Biochemist: We have a nanobody of 115 residues, and its target is a RidA family protein from Actinomycetes.

The target sequence is MSVTLTNPAGMPTPIPLGLYKHVAVATGTRTVTLAGQVGWNSEGVLVSDTLGGQLVQSFRNVRTGLESVGATFDDLVRVTIYAARWSPDMTEEFDTAIADVRREMGWSPAPLALIGVDILYIPEIRVEVEATAVLP

The starting nanobody is QVQLVESGGALVQPGGSLRLSCAASGFTLYYGRVRWYRQAPGKEREWVAGMIPAYNYTSYEDSVKGRFTISRDDARNTVYLQMNSLKPEDTAVYYCNVFVEDVYWGQGTQVTVSS

Predicted starting complex, target first:
Amino acid sequence: MSVTLTNPAGMPTPIPLGLYKHVAVATGTRTVTLAGQVGWNSEGVLVSDTLGGQLVQSFRNVRTGLESVGATFDDLVRVTIYAARWSPDMTEEFDTAIADVRREMGWSPAPLALIGVDILYIPEIRVEVEATAVLP
Amino acid sequence: QVQLVESGGALVQPGGSLRLSCAASGFTLYYGRVRWYRQAPGKEREWVAGMIPAYNYTSYEDSVKGRFTISRDDARNTVYLQMNSLKPEDTAVYYCNVFVEDVYWGQGTQVTVSS
């Protein structure tokens, strides 16, 4: 495994504990970056009007992109999630979607940011996922 | 072994009060996100209140603000929902939901508000 994930002493405990780690150290020669992924399927159709449904599809698209170069979620070093019009009442839907991703695709708790924004590409897009991986 | 147990659901009169408990075993609530949901018959489950214990952060759905209070007892690994000024529309099964290492749900506790 080319990626080591840690929570160094002196940093806050991640909340929730299983969602991310603070630090990723990767050893490898190839950096894999993806365009931001939204809830469109391979036919360009938005698969759901919900944040949760779109988040799961966004990660399916990330998986497809990673697989195209021989990477998996275990190779991720950074994930950034933008959520349109984020509010605390979306937390359960977000967490449930992450649990669904973990069940369907696996999950490496790479360093993660969740950032609320006013609008993404168009108003119907509820979430966008950026991901970076490193390969040997 | 992971378990969430809700308790405290009962039949109460309109205007009454009730305190729900969500006790966890097998993991520590302090490092997670804790939420209360409710589901009335024939309706979808809806979020009611949330807490991030480590940051002492709480949030509430608009219709329960000022009436419901979420709190915690870290020594008992338990989160509470104090429900005051109860209305018939608060009638539902109330669920505790927690994300720590994974997402966990309790089995629910029934709250009924009627004369």

How does it sit on the target?

Structural biologist: Every structure and outcome here is a computer prediction, not a measurement. Numbering runs sequentially along each chain, without an antibody scheme.

The site combines a target loop, Thr13 to Gly18, with a helical surface from Pro88 to Arg103. Binder Tyr31, Ile52, Ala54 and Tyr55 gather around target Ile15. Arg33 and Arg35 of CDR1 both form salt bridges with target Asp95, while Phe99 of CDR3 touches both loop and helix. Framework Tyr37 and Trp105 meet target Glu92, and framework Trp47 lies against target Pro88 and Asp89.

Biochemist: What do Y31Q and F99P do together?

Structural biologist: They are predicted to be harmful. Binder Tyr31 rests on target Thr13, Ile15 and Leu17, and binder Phe99 on target Pro16, Asp95 and Ile98. The candidate cannot be placed reliably. Losing both rings probably removes useful nonpolar surface, but the two effects cannot be separated.

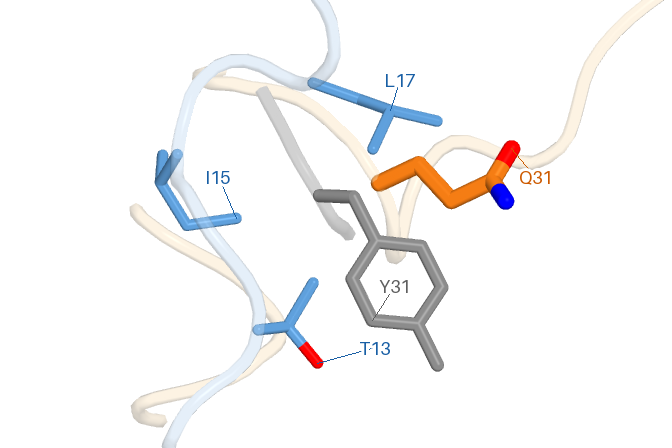
Y31Q is shown with the old side chain in gray, the new one in orange, and target Thr13, Ile15 and Leu17 in blue. Only one of the repeated predictions is pictured each time, with dashes for its possible hydrogen bonds; some don't hold up in repeat predictions, and the text doesn't count them.

Biochemist: What about G32N with R33G, in CDR1?

Structural biologist: That candidate is expected to be a weaker binder than the start. Binder Gly32 only grazes target Ile15, but binder Arg33 contacts target Pro16 and Thr91 besides making its salt bridge. No dependable arrangement emerges, perhaps because glycine has no side chain to replace those interactions.

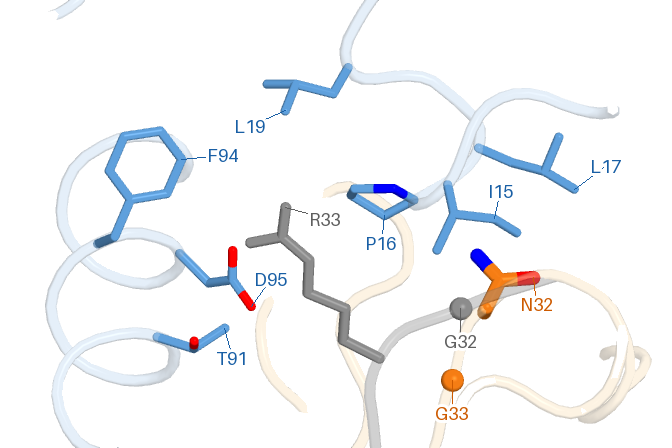
G32N and R33G appear with target residues including Ile15, Pro16, Thr91 and Asp95.

Biochemist: And Y30F?

Structural biologist: It is predicted to be harmless but no help, so the starting design stays. Either ring at this CDR1 position just brushes target Ile15, which suggests that the hydroxyl contributes little.

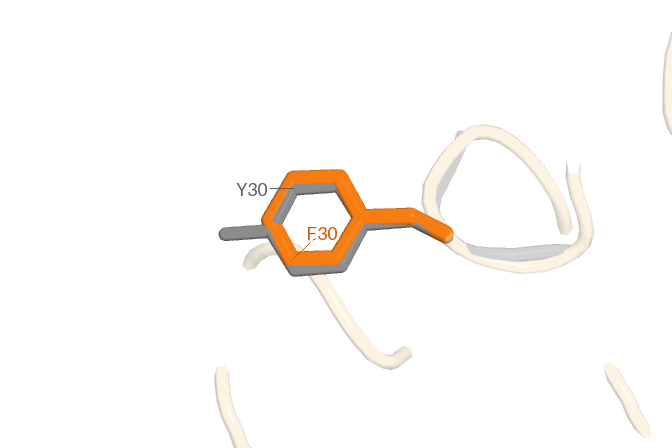
Y30F is shown with no target residue near enough to draw.

Biochemist: How does Y31L with R35H fare?

Structural biologist: The pair is predicted to stabilize the complex, giving the best design so far. Binder Leu31 keeps nonpolar contact with target Thr13 and Ile15, but loses the packing and backbone hydrogen bond with Leu17. Binder His35 hydrogen-bonds to target Asp95 in place of the salt bridge, and framework Tyr37 gains a hydrogen bond to target Thr96. This mix of gains and losses doesn't clearly explain the improvement.

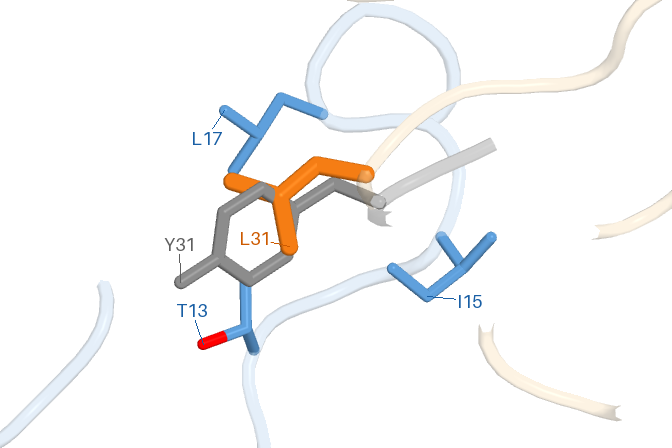
Y31L is shown beside target Thr13, Ile15 and Leu17.

Biochemist: From there, what happens with R33N and H35Y?

Structural biologist: They are predicted to be helpful, and both carry forward. Binder Asn33 trades arginine's packing and salt bridge for a hydrogen bond to target Asp95. Binder Tyr35 also hydrogen-bonds to that aspartate and rests against both it and target Glu92. In CDR2, Ile52 now reaches target Thr91, and Tyr57 reaches target Asp89. My inference is that well-placed neutral donors suit this carboxylate.

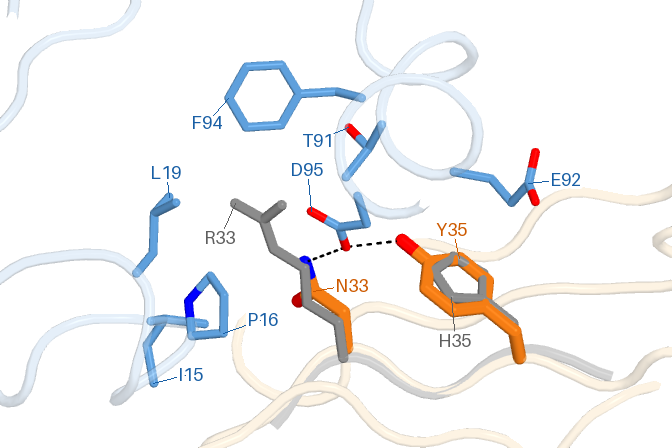
R33N and H35Y appear with target residues including Thr91, Glu92 and Asp95.

Biochemist: What about L31P with N33L?

Structural biologist: This is expected to be a much weaker binder than the best design so far, and its placement is uncertain. Leucine cannot supply the side-chain hydrogen bond from binder Asn33 to target Asp95. Proline may also distort CDR1 where binder Leu31 meets target Thr13 and Ile15.

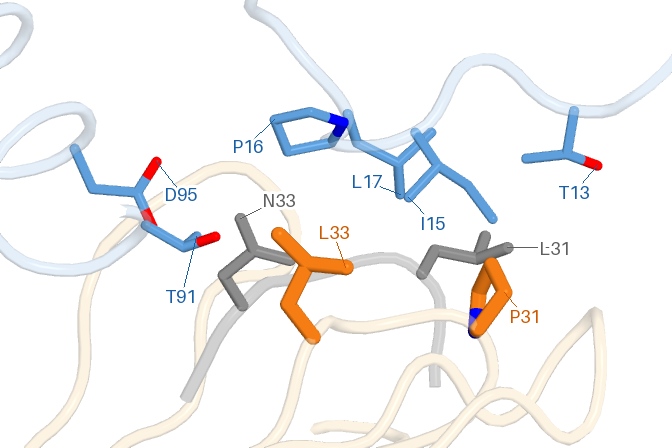
L31P and N33L appear with target residues including Thr13, Ile15 and Asp95.

Biochemist: In CDR3, what do F99K and V103D do?

Structural biologist: Together they are predicted to stabilize the complex, and this becomes the best design so far. Binder Phe99 spans target Pro16, Gly18, Leu19, Asp95 and Ile98, whereas lysine lies along target Asp95 and Thr96. Binder Asp103 settles against target Ala99, which valine only skims. Backbone hydrogen bonding to target Leu17 shifts from binder Val100 to binder Leu31 and Glu101. Lysine's charge may suit the acidic helix, although no salt bridge appears and either mutation could be responsible.

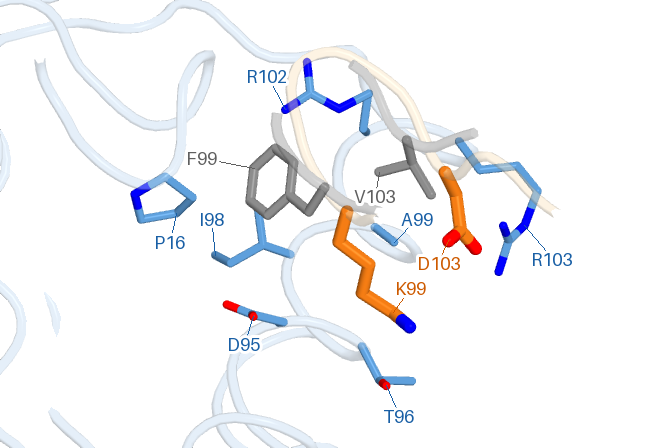
F99K and V103D appear with target residues including Asp95, Thr96, Ala99 and Arg103.

Biochemist: And L31P combined with Y57I?

Structural biologist: That is predicted to be very harmful. Binder Pro31 still touches target Ile15 but loses the packing and backbone hydrogen bond with Leu17, plausibly because proline restricts the backbone and lacks an amide hydrogen. Binder Ile57 reaches only target Pro88, where tyrosine also covers Asp89.

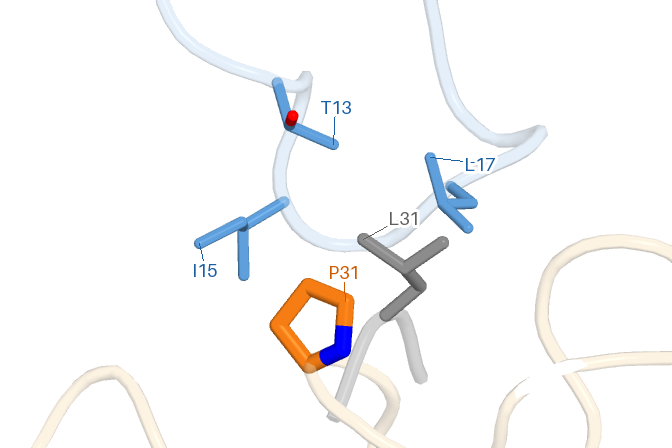
L31P is shown beside target Thr13, Ile15 and Leu17.

Biochemist: What does K99S do alone?

Structural biologist: It is predicted to destabilize the complex severely, leaving no trustworthy binding arrangement. Serine is probably too short to follow binder Lys99 along target Asp95 and Thr96, and it also lacks the positive charge.

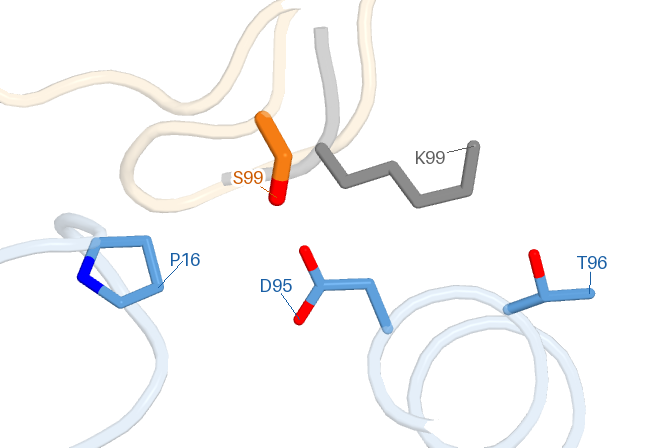
K99S is laid onto the earlier design's pose beside target Pro16, Asp95 and Thr96.

Biochemist: How about N33T with V100I?

Structural biologist: The candidate is expected to be a weaker binder. Its Thr33 keeps the hydrogen bond to target Asp95 and adds contact with Pro16, while its Ile100 leans on target Leu17. Binder Ile52 does lose target Thr91, but the mostly added contacts don't readily explain the result.

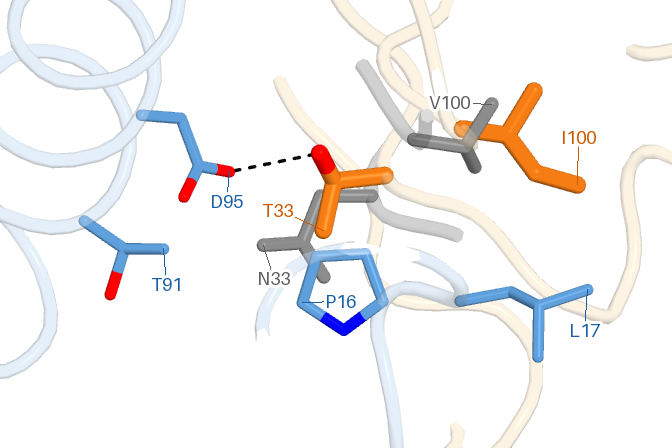
N33T and V100I appear with target Pro16, Leu17, Thr91 and Asp95.

Biochemist: What is the effect of Y57I by itself?

Structural biologist: It is predicted to be harmful. The smaller side chain holds target Pro88 but loses Asp89, and binder Glu101 loses its backbone hydrogen bond to target Leu17. The penalty is milder than with L31P included, suggesting that the proline does damage of its own.

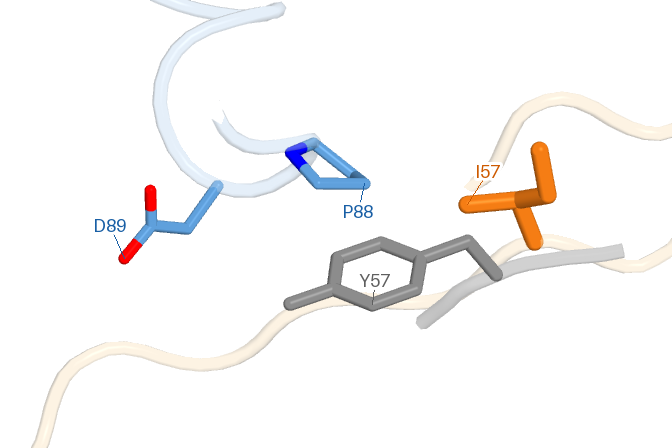
Y57I is shown beside target Pro88 and Asp89.

Biochemist: Y35R and K99F restore two starting residues. What follows?

Structural biologist: They are predicted to destabilize the complex greatly. Yet binder Arg35 regains its salt bridge with target Asp95, binder Phe99 contacts target Pro16, Asp95, Ile98 and Ala99, and binder Asp102 pairs with target Arg103. Those contacts don't account for the loss. The tyrosine and lysine may simply fit the helix better together.

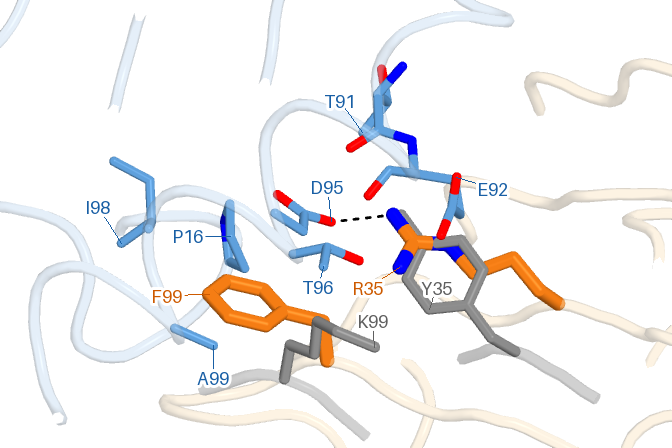
Y35R and K99F appear with target residues including Pro16, Glu92, Asp95 and Ile98.

Biochemist: And Y35H with Y55V?

Structural biologist: A weaker binder is expected. Binder His35 keeps a hydrogen bond to target Asp95, but lacks tyrosine's packing there and its hydrogen bond to the backbone of target Glu92. Binder Glu101 also loses hydrogen bonds to target Leu17 and Arg102. Neither residue at binder position 55 makes lasting contact, so I suspect position 35, though this pair doesn't isolate it.

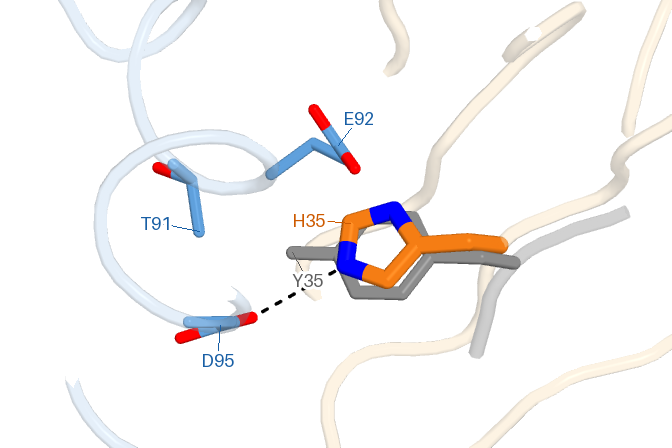
Y35H is shown beside target Thr91, Glu92 and Asp95.

Biochemist: What about Y30L with Y57N?

Structural biologist: These mutations are predicted to be harmful. Binder position 30 stays at the fringe of target Ile15. Binder Asn57 hardly reaches target Pro88 and loses Asp89, which again suggests that tyrosine's broad ring is useful there.

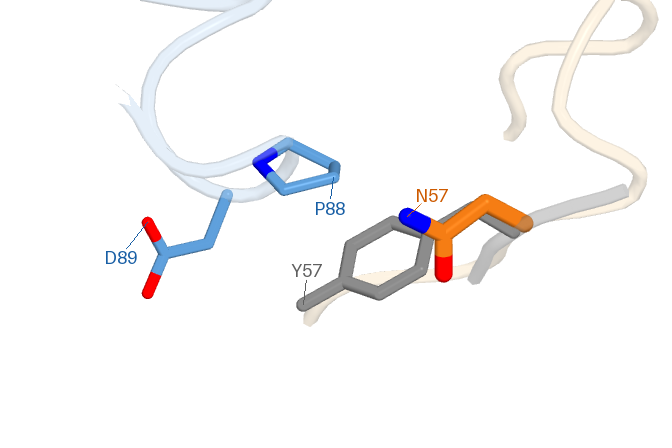
Y57N is shown beside target Pro88 and Asp89.

Biochemist: What does V100S do?

Structural biologist: It is predicted to be helpful, making this the best design so far. Like valine, serine only skims target Leu17, Gly18 and Arg102, but neighbouring binder Glu101 now rests against target Leu17. A small polar residue may let CDR3 settle more comfortably, though its own contacts don't show why.

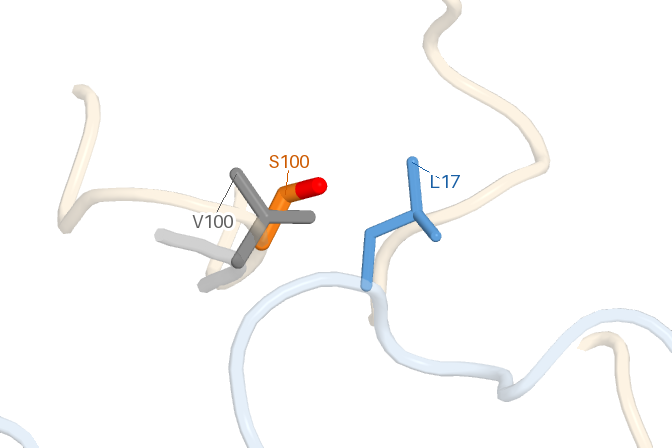
V100S is shown beside target Leu17.

Biochemist: And I52E?

Structural biologist: That is expected to give a much weaker binder. Ile52 of CDR2 lies against target Thr91, and with glutamate the nanobody cannot be positioned reliably. The mutation probably swaps a nonpolar contact for an unfavorable negative charge near target Glu92 and Asp95.

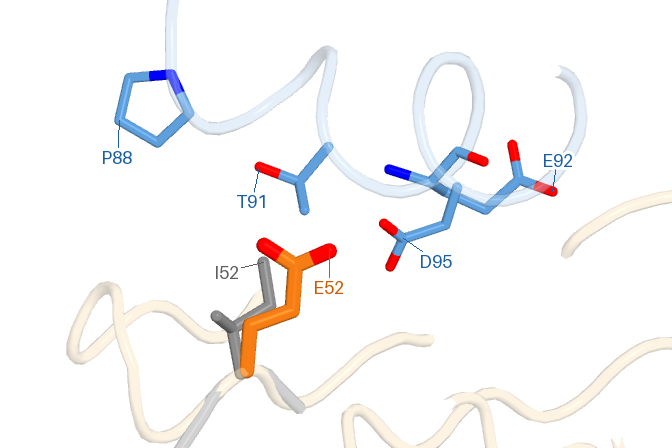
I52E is laid onto the earlier design's pose beside target Pro88, Thr91, Glu92 and Asp95.

Biochemist: Which design is best overall?

Structural biologist: The one carrying Y31L, R33N, R35Y, F99K, V100S and V103D. It is expected to be a much stronger binder than the start, and its interface is modelled with confidence.

Its sequence is QVQLVESGGALVQPGGSLRLSCAASGFTLYLGNVYWYRQAPGKEREWVAGMIPAYNYTSYEDSVKGRFTISRDDARNTVYLQMNSLKPEDTAVYYCNVKSEDDYWGQGTQVTVSS

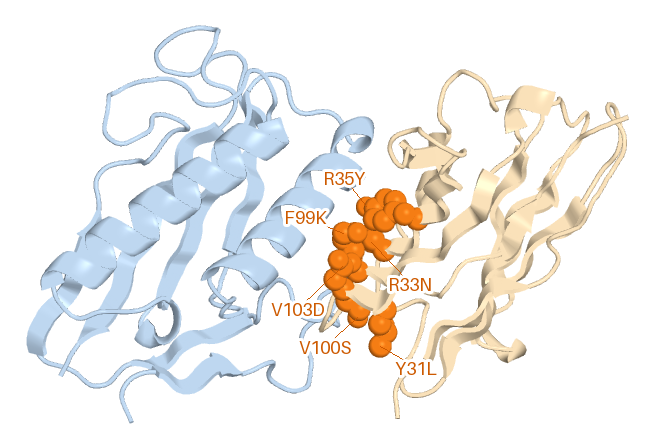
The whole final complex shows the target in pale blue and the binder in pale orange, with side chains that differ from the start as orange spheres.

Biochemist: So what does this target want from a binder?

Structural biologist: The predictions favor surrounding target Asp95 with neutral hydrogen-bond donors, binder Asn33 and Tyr35, and the long, positive Lys99. Binder Tyr35, Tyr37 and Trp47 supply aromatic surfaces around target Glu92. Nonpolar binder Ile52 suits target Thr91, and aromatic binder Tyr57 suits target Pro88.

At the target loop, they favor backbone hydrogen bonds to Leu17 from binder Leu31 and Glu101, with the binder's leucine covering target Thr13 and Ile15, and a small serine at binder position 100. Acidic binder Asp103 forms a salt bridge with target Arg103 in the final model. Several of these residues arrive in pairs, so their individual worth is uncertain.

The predictions argue against proline at binder position 31, glutamate at 52, smaller replacements for the tyrosine at 57, serine at 99, and restoring Arg35 and Phe99 together, even though that adds salt bridges.